# Editing a nanobody against a Sistotremastrum ABM domain-containing protein

The target is an ABM domain-containing protein from Sistotremastrum.

Target sequence: MSASPKKIGGRFTLVAKIIAKAGKEQDVAKYLNAVRLSAISDKEPNCYTYRVNQFQNTFVIFEEYENPEALKFHSQQPDFQAWSKQIPNLVEGTPEVHFFKEQTSKL

Starting nanobody, numbered sequentially rather than by an antibody scheme: QVQLQESGGGLVQAGGSLRLSCAASGTSIIDYDSGWYRQAPGKERELVAGITLLGVIKYADSVKGRFTISRDNAKNTVYLQMNSLKPEDTAVYYCAVSDFEISDDPSDAKYWGQGTQVTVSS

Backbone model:
């Protein structure tokens, strides 16, 4: 379930974890903030949530999209492409990304 | 009208290196997850390395630390750098793209290249 948004079908959430290389935290924060501002703008009407959280060199992003096509559209935006080009230079290892269906029922 | 063309295969001695390229035409690779697969004679096609739209990279256990996948969006090209090659790496290597499903299951791929032969002599 966490390997692809297509296996969820319809609206989904994702969690991304990114570890900045030592000394690159500010650069990662700047790129991710540009991505966030694009995501929450009218340019991405089917991105419902984009929240960047940071502790030291660890970044966790919580995202929500209407469908897999909304995520593809997000990945094609100029600010995302600029960030993506820098991932090898700024990020330790590779980003971790996992997909979920939000649990909405009350216990 | 979408075409993937592999290049860079060949014959190399064990311990050597090769760099495979996959040039796309008729589409942009930023639209897809990309992957390299390989198939040795008598074996099933297996995922070697993948890179997703979001920049997540994965490798088969047998190639971790030796192979590196990358892509250059400006050149519309996906690469596989293969170092410390072993005879068991001998196979036809295929480039593929998919909508969010570069996986161990080759049926998830949307477009395939024609393949390039890699032969590693002992």
């Amino acid at each position: 379930m966490s390997a692809s948004p297509k296996k969820i079908g319809g609206r989904f959430t994702l969690v991304a974890k990114i570890i900045a290389k030592a000394g690159k935290e500010q650069d990662v924060a700047k790129y991710l903030n540009a991505v966030r501002l694009s995501a929450i703008s009218d340019k991405e009407p089917n991105c419902y949530t984009y929240r960047v959280n940071q502790f030291q060199n660890t970044f966790v992003i919580f995202e929500e999209y209407e469908n897999p096509e909304a995520l593809k559209f997000h990945s094609q935006q100029p600010d995302f492409q600029a960030w993506s080009k820098q991932i090898p230079n700024l990020v330790e290892g590779t980003p971790e990304v996992h997909f979920f269906k939000e649990q909405t029922s009350k216990l | 009208q979408v075409q993937l063309q592999e290049s860079g295969g060949g014959l190399v001695q064990a311990g050597g290196s090769l760099r495979l390229s996959c040039a796309a035409s008729g589409t942009s690779i930023i639209d897809y997850d990309s992957g390299w697969y390989r198939q040795a004679p008598g074996k099933e096609r297996e995922l070697v390395a993948g890179i997703t739209l979001l920049g997540v990279i994965k490798y088969a256990d047998s190639v971790k630390g030796r192979f590196t996948i990358s892509r250059d969006n400006a050149k519309n090209t996906v690469y596989l750098q293969m170092n410390s090659l072993k005879p068991e790496d001998t196979a036809v290597y295929y480039c593929a793209v998919s909508d969010f499903e570069i996986s161990d299951d080759p049926s998830d791929a949307k477009y395939w290249g024609q393949g390039t032969q890699v032969t590693v002599s002992s």

All structures and binding effects here are computed rather than measured, and may be mistaken.

## CDR2 and CDR3 around target Lys72

Problem: What happens when the binder takes the edits Leu53 to Thr and Phe100 to Tyr?

Solution: The mutant comes out behind in the prediction, so the starting design remains the parent sequence. In CDR2, Leu53 rests against target Lys72, a contact the shorter Thr loses. In CDR3, Tyr100 gains a hydrogen bond to target Glu69 but gives up the backbone hydrogen bond to target Ser4 and packing against Pro5, Leu71 and Lys72. One polar contact probably cannot repay these losses.

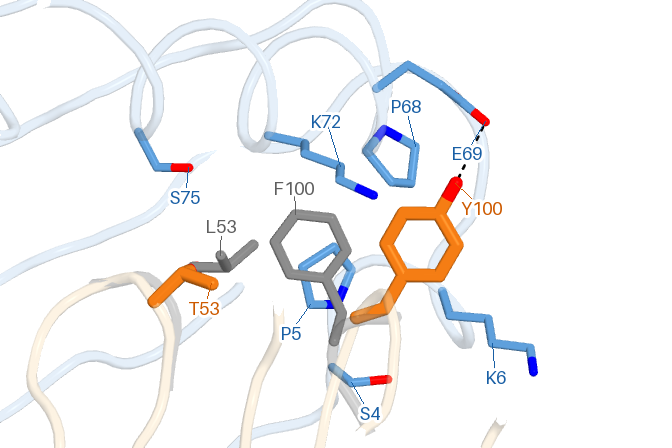
Phe100 to Tyr and Leu53 to Thr near target Ser4, Glu69 and Lys72, with old side chains gray, new ones orange and target residues blue. Here and below, any dashes link polar atoms that lie close in one sampled model; the text follows the consensus of the predictions, so the two can differ.

Problem: How do Leu53 to Val and Glu101 to Gln affect the binder?

Solution: They are predicted to diminish binding and are dropped. Val53 touches target Ser75 instead of Lys72, while Gln101 in CDR3 lies against target Ser4 just as Glu did. Shorter reach at 53 or the lost negative charge at 101 could be responsible.

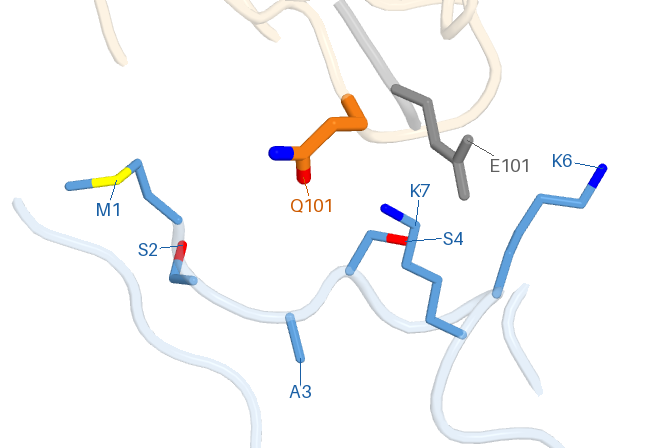
Glu101 to Gln beside target Ser4, Lys6 and Lys7.

Problem: What follows from Val56 to Ile and Asp99 to Gln in the binder?

Solution: The modelled interface deteriorates sharply, and the parent sequence stays. Ile56 in CDR2 keeps target Val97 but loses Pro95. In CDR3, neutral Gln99 cannot replace the salt bridge from Asp99 to target Lys72. Binder Leu54 and Phe100 also lose contacts, suggesting that the disturbance spreads.

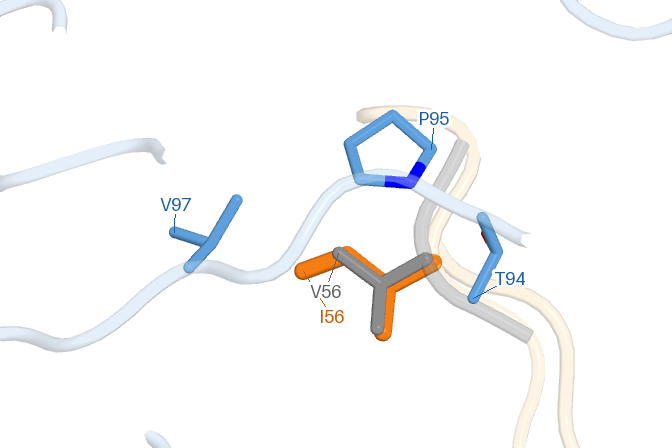
Val56 to Ile beside target Thr94, Pro95 and Val97.

## The loops facing the target's helices

Problem: How does the binder fare with Asp31 to Lys and Gly55 to Met?

Solution: This mutant comes out ahead in the prediction and becomes the parent sequence. Lys31 in CDR1 loses a hydrogen bond to target Gln76 but keeps the backbone bond to Lys72. In CDR2, Met55 preserves the backbone bond to target Thr94 and adds packing against Ser84 and Ile87. Covering a helical surface that glycine cannot reach is a plausible source of the gain, though neither edit is tested alone.

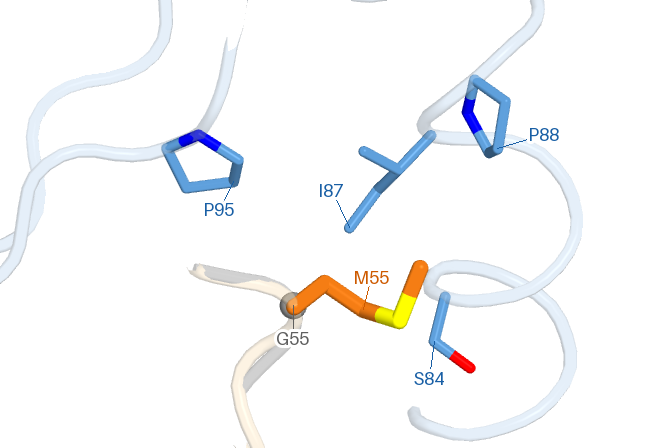
Gly55 to Met beside target Ser84, Ile87 and Pro88.

Problem: What is the effect of binder edits Tyr32 to Leu and Phe100 to Tyr?

Solution: The pair is expected to hurt and is set aside. Tyr32 in CDR1 only grazes target Lys72, and Leu32 makes no lasting contact. Tyr100 retains the ring's packing, but again exchanges the backbone bond to target Ser4 for a hydrogen bond to Glu69, perhaps because its hydroxyl repositions the loop. Binder Lys31 also loses its backbone bond to target Lys72.

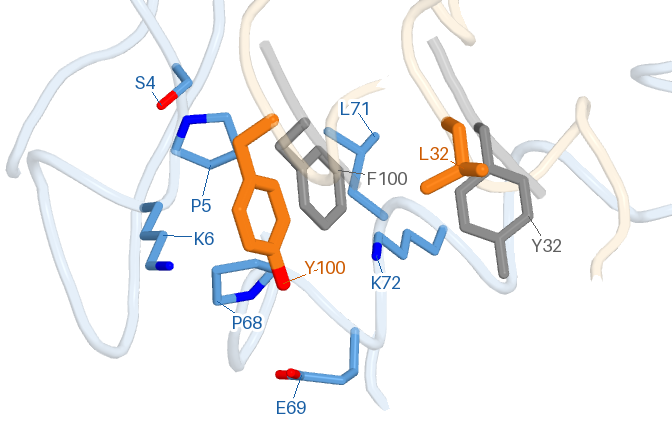
Phe100 to Tyr and Tyr32 to Leu, with target Ser4, Glu69 and Lys72.

Problem: Where do Ile30 to Met, Leu54 to Val and Phe100 to Asn leave the binder?

Solution: It falls far behind in the prediction, and the edits are discarded. Met30 in CDR1 loosens the contact Ile had with target Gln76 and Gln81, while Val54 in CDR2 still reaches target Leu71, Phe80 and Val97. Small, polar Asn100 loses the bond to target Ser4 and the packing against Pro5, Lys6, Pro68 and Lys72, probably the largest cost.

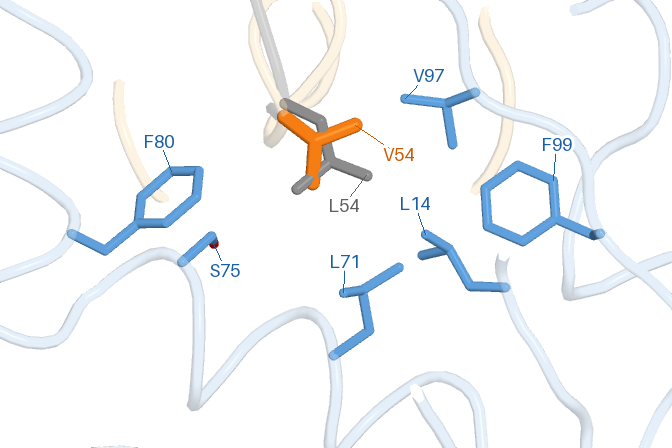
Leu54 to Val among target Leu71, Phe80 and Val97.

Problem: What do Leu53 to Asp and Leu54 to Gly do to the binder?

Solution: They are predicted to diminish binding greatly, so both leucines stay. In the parent sequence, Leu53 meets target Lys72 and Leu54 meets target Leu71, Phe80 and Val97. The mutant cannot be placed reliably, so its contacts are unknown, but removing adjacent nonpolar side chains plausibly takes away an anchor.

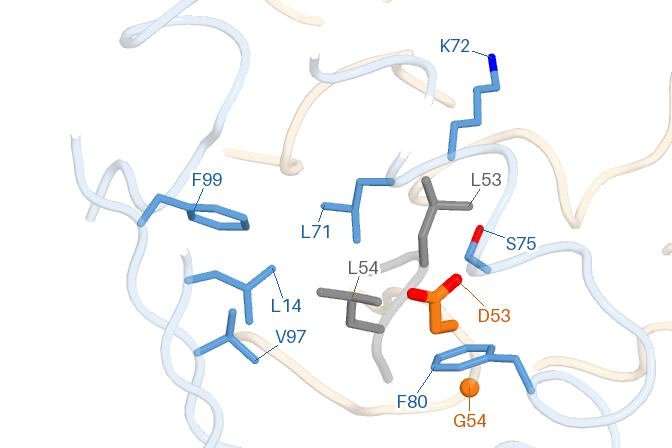
Leu54 to Gly and Leu53 to Asp, overlaid on the parent sequence's pose near target Leu71, Lys72, Phe80 and Val97.

Problem: How does a binder with Ile30 to Ser, Met55 to Leu and Ile57 to Leu compare?

Solution: Its modelled interface deteriorates, leaving the parent sequence unchanged. Leu55 keeps the contacts of Met, and Leu57 in CDR2 adds packing to its backbone bond with target Thr94. The visible loss is at Ser30, which seems too small to cover target Gln76 and Gln81 as Ile does.

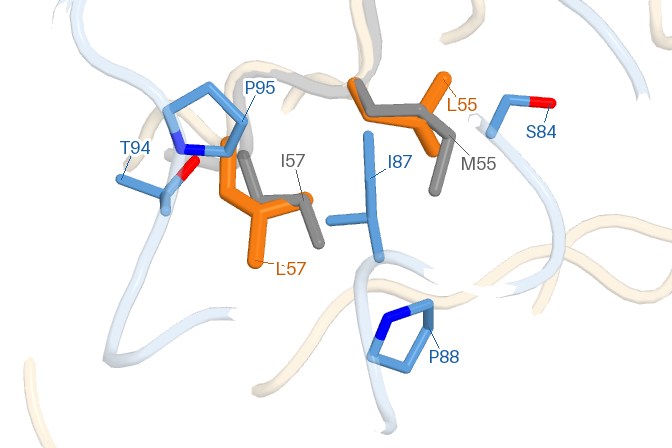
Met55 to Leu and Ile57 to Leu near target Ser84, Ile87 and Thr94.

Problem: What comes of Ser34 to Met and Phe100 to Leu in the binder?

Solution: Together they are predicted to boost binding, and both enter the parent sequence. Neither Ser nor Met at CDR1 position 34 holds a target contact. Leu100 keeps the same partners as Phe, so an aromatic ring appears unnecessary. Binder Asp99 gains a backbone bond to target Lys6, binder Leu53 reaches target Ser75, and binder Lys31 trades its bond to target Lys72 for packing against Gln76. Either edit could be helping the loops settle.

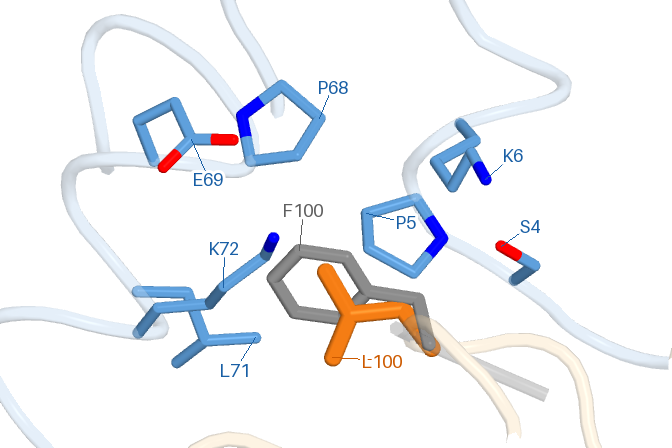
Phe100 to Leu among target Pro5, Lys6, Pro68 and Lys72.

## The nonpolar patch and the target's N-terminus

Problem: What if the binder combines Leu54 to Tyr with Leu100 to Phe?

Solution: The combination is expected to hurt badly and is not kept. Tyr54 loses target Phe80 and touches Phe99 instead, while Phe100 keeps its position's contacts and adds target Leu71. Binder Lys31 and Leu53 lose target Gln76 and Ser75, respectively. The bulky tyrosine may fit the patch poorly, although the return to Phe100 could contribute.

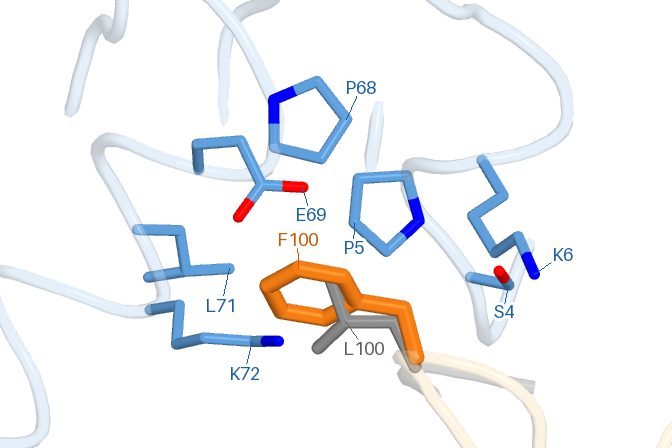
Leu100 to Phe among target Pro5, Pro68, Leu71 and Lys72.

Problem: How does the binder respond to Leu54 to Gln and Ser103 to Leu?

Solution: The prediction puts this mutant behind, and it is dropped. Gln54 forms a hydrogen bond with target Ser75 but abandons Leu71, Phe80 and Val97, a nonpolar group poorly suited to an amide. In CDR3, Ser103 only brushes target Met1, and Leu103 finds no stable partner.

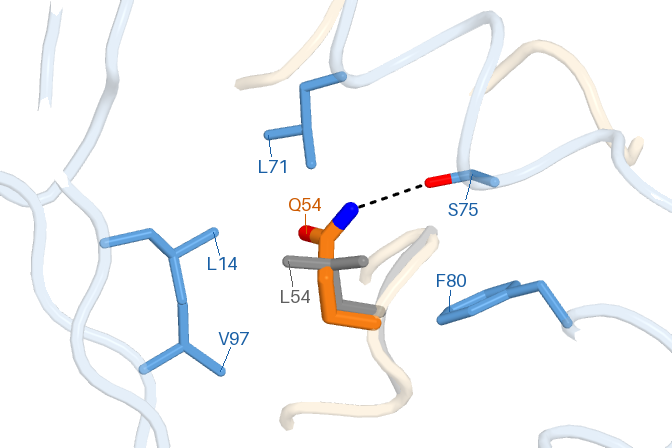
Leu54 to Gln near target Leu71, Ser75, Phe80 and Val97.

Problem: What results from Asp99 to Glu, Leu100 to Pro and Glu101 to Asn in the binder's CDR3?

Solution: The modelled interface deteriorates severely, so none is retained. Glu99 keeps the salt bridge to target Lys72 but loses both the bridge and the backbone bond to Lys6. Pro100, which has no backbone amide hydrogen, loses the bond to target Ser4 and touches only Lys72. Asn101 replaces a salt bridge to target Lys7 with packing against Lys6. The loop seems to lose much of its hold on the target's N-terminus.

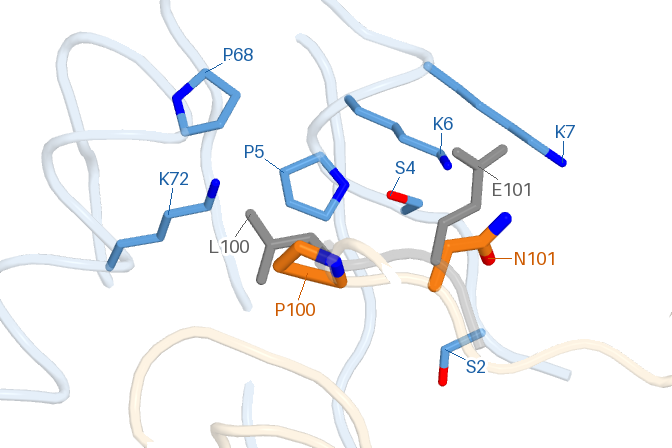
Leu100 to Pro and Glu101 to Asn near target Ser4, Lys6, Lys7 and Lys72.

Problem: How do binder edits Lys58 to Phe and Asp99 to Gln turn out?

Solution: They come out far behind in the prediction and are discarded. CDR2 position 58 touches target Met1 with either side chain. Gln99 loses the salt bridges to target Lys6 and Lys72 and the backbone bond to Lys6, and binder Leu100 also slips off target Lys6. The missing negative charge is the likeliest cause.

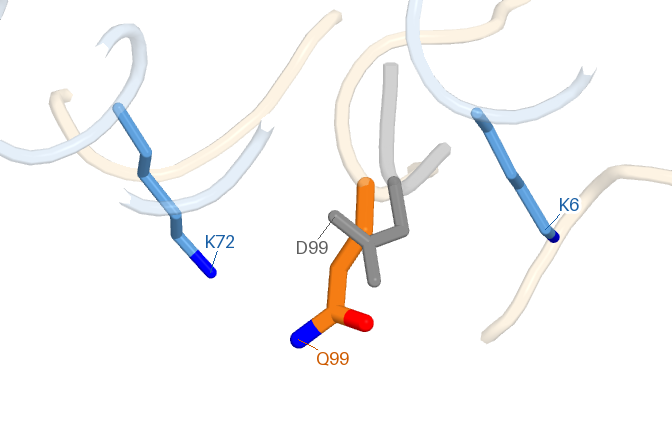
Asp99 to Gln beside target Lys6 and Lys72.

## CDR2 across the target's helices and strands

Problem: What changes with Gly50 to Met and Leu53 to Met in the binder?

Solution: Binding is predicted to diminish, and the parent sequence stands. Met50 just skims target Met1, where Gly had no lasting contact. Met53 keeps target Lys72 and Ser75 and adds Leu71, while binder Leu100 loses target Lys6. These mixed changes do not clearly explain the result.

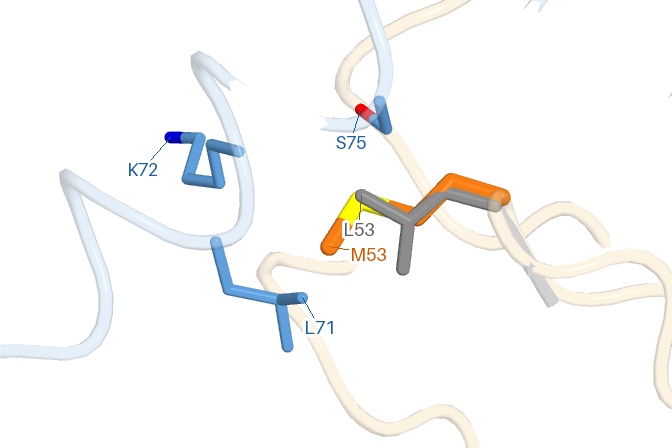
Leu53 to Met beside target Leu71, Lys72 and Ser75.

Problem: What does pairing Leu54 to Tyr with Met55 to Ile do to the binder?

Solution: The pairing is expected to hurt greatly and goes no further. Tyr54 again swaps target Phe80 for Phe99. Branched Ile55 keeps target Ser84 and Ile87 but loses Pro88 and the backbone bond to Thr94. Binder Val56 and Ile57 also lose their holds on target Pro95 and Thr94, which suggests a displaced CDR2.

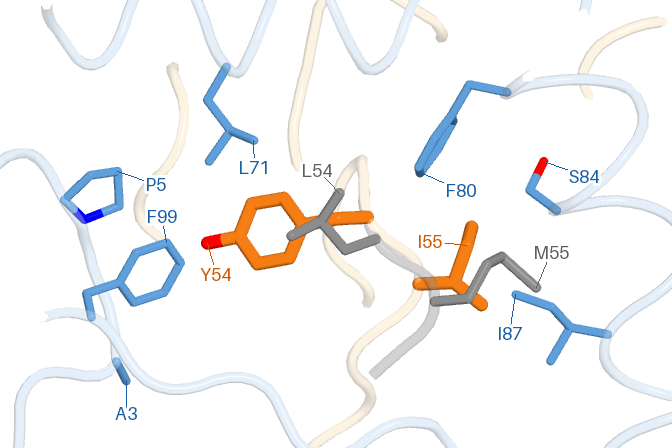
Leu54 to Tyr and Met55 to Ile near target Phe80, Ser84, Ile87 and Phe99.

Problem: How does the binder do with Leu54 to Tyr and Lys58 to Leu?

Solution: It lands far behind in the prediction, and neither edit is kept. Tyr54 makes the same swap, Leu58 draws back from target Met1, and packing against target Ser75, Gln76 and Pro88 is lost elsewhere. Large setbacks alongside different partner edits point to Tyr54 as the probable common cause.

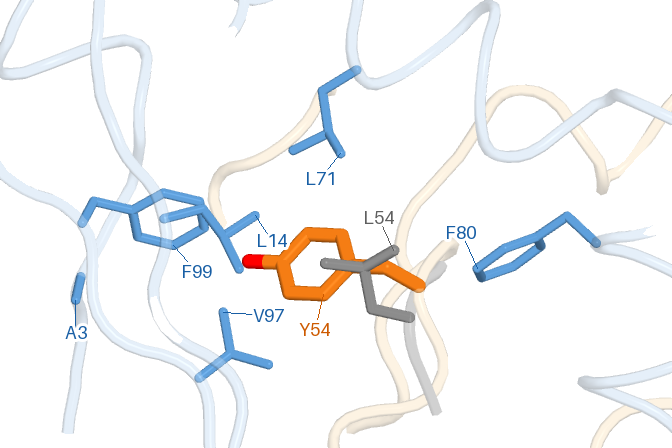
Leu54 to Tyr among target Leu71, Phe80, Val97 and Phe99.

## CDR1 and its neighbouring loops

Problem: What is the outcome of binder edits Ile30 to Asp, Tyr32 to Asp and Ile57 to Met?

Solution: The modelled interface improves, and this mutant becomes the parent sequence. Where Ile30 rested against target Gln76 and Gln81, Asp30 stays against Gln76, hydrogen bonds to it and adds a backbone bond to target Ser75. Position 32 has no lasting contact before or after. Met57 keeps its backbone bond to target Thr94 and adds packing there, although binder Met55 loses its own bond to that residue. The polar match at 30 may explain the gain, but it is not isolated.

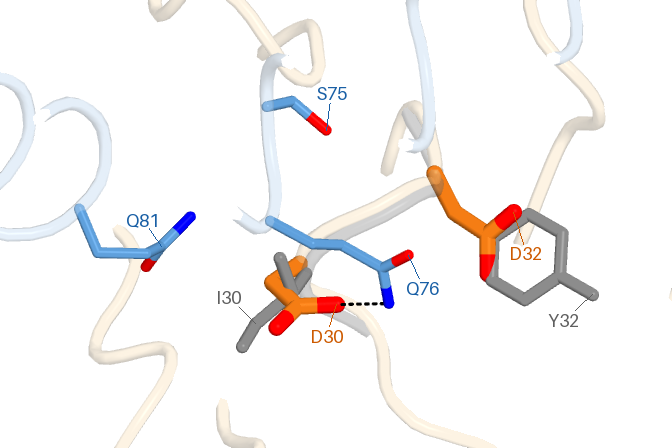
Ile30 to Asp and Tyr32 to Asp, with target Ser75, Gln76 and Gln81.

Problem: What do Ser28 to Met, Asp99 to Gln and Leu100 to Ile mean for the binder?

Solution: They are predicted to diminish binding sharply and are dropped. Met28 loses the faint contact Ser had with target Gln76. Gln99 engages neither target Lys6 nor Lys72, and Ile100 retains only the backbone bond to target Ser4. The binder shifts and its Asp30 loses its contacts, suggesting that CDR3 helps position the other loops.

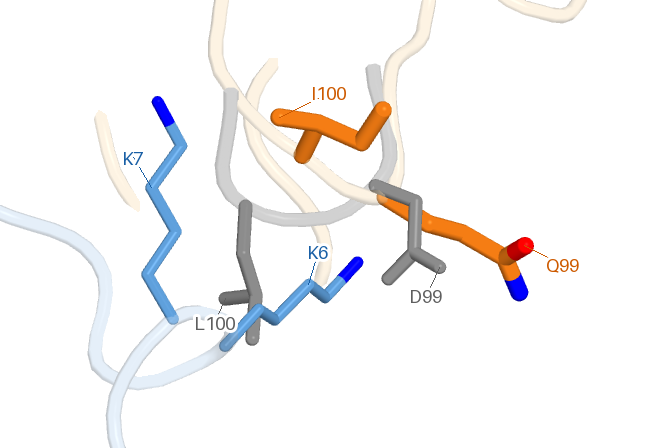
Leu100 to Ile and Asp99 to Gln near target Lys6 and Lys7, with the old binder overlaid on the new pose.

Problem: How do Asp30 to Glu and Val56 to Ile change the binder's standing?

Solution: The mutant comes out behind in the prediction and is not adopted. The longer Glu30 keeps the backbone bond to target Ser75 and reaches Gln81, but loses the hydrogen bond to Gln76. Ile56 again loses target Pro95. Binder Met55 regains its backbone bond to target Thr94, apparently too little to compensate.

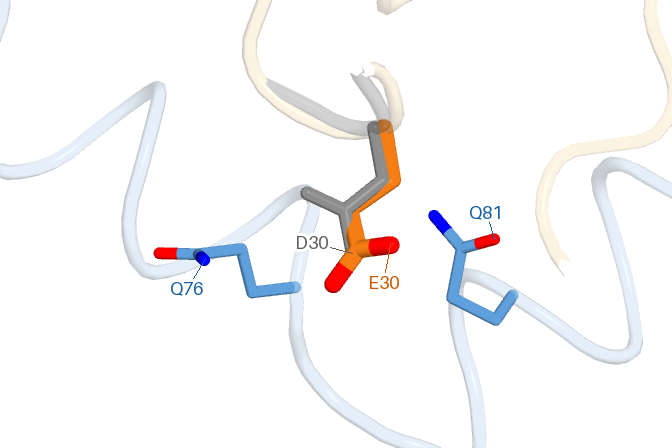
Asp30 to Glu beside target Gln76 and Gln81.

## The whole interface

The best design comes out far ahead of the start in the prediction, with a confidently modelled interface. It carries Ile30 to Asp, Asp31 to Lys, Tyr32 to Asp, Ser34 to Met, Gly55 to Met, Ile57 to Met and Phe100 to Leu.

Final sequence: QVQLQESGGGLVQAGGSLRLSCAASGTSIDKDDMGWYRQAPGKERELVAGITLLMVMKYADSVKGRFTISRDNAKNTVYLQMNSLKPEDTAVYYCAVSDLEISDDPSDAKYWGQGTQVTVSS

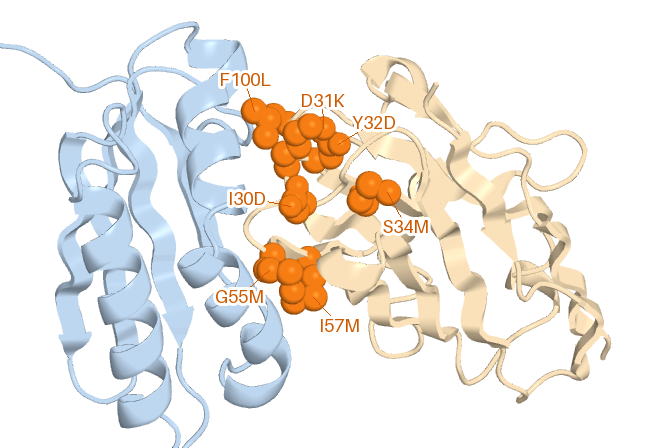
The final complex, with the target pale blue, the binder pale orange and side chains that differ from the start as orange spheres.

Because every mutant combines edits, the preferences at single positions are inferences. In CDR3, the predictions favor a short acidic side chain at binder position 99, where Asp pairs with target Lys6 and Lys72. Beside it, they favor nonpolar Leu100, which covers target Pro5, Lys6, Pro68 and Lys72 while preserving the backbone bond to Ser4. Phe also makes these contacts.

In CDR2, the predictions favor aliphatic side chains of particular sizes: Leu53 against target Lys72 and Ser75, Leu54 against target Leu71, Phe80 and Val97, and Val56 against target Pro95 and Val97. Flexible Met55 suits target Ser84, Ile87 and Pro88, and binder position 57 supplies a backbone bond to target Thr94. At the polar edge, they favor Asp30 bonding to target Ser75 and Gln76, with framework Asn73 bonding to target Gln81.

The predictions argue against neutralizing or lengthening binder Asp99, placing Tyr, Asn, Pro or Ile at 100, shortening Leu53 or enlarging Val56. They also disfavor a tiny, polar or bulky aromatic residue at binder position 54, where the target's nonpolar patch appears best matched by leucine.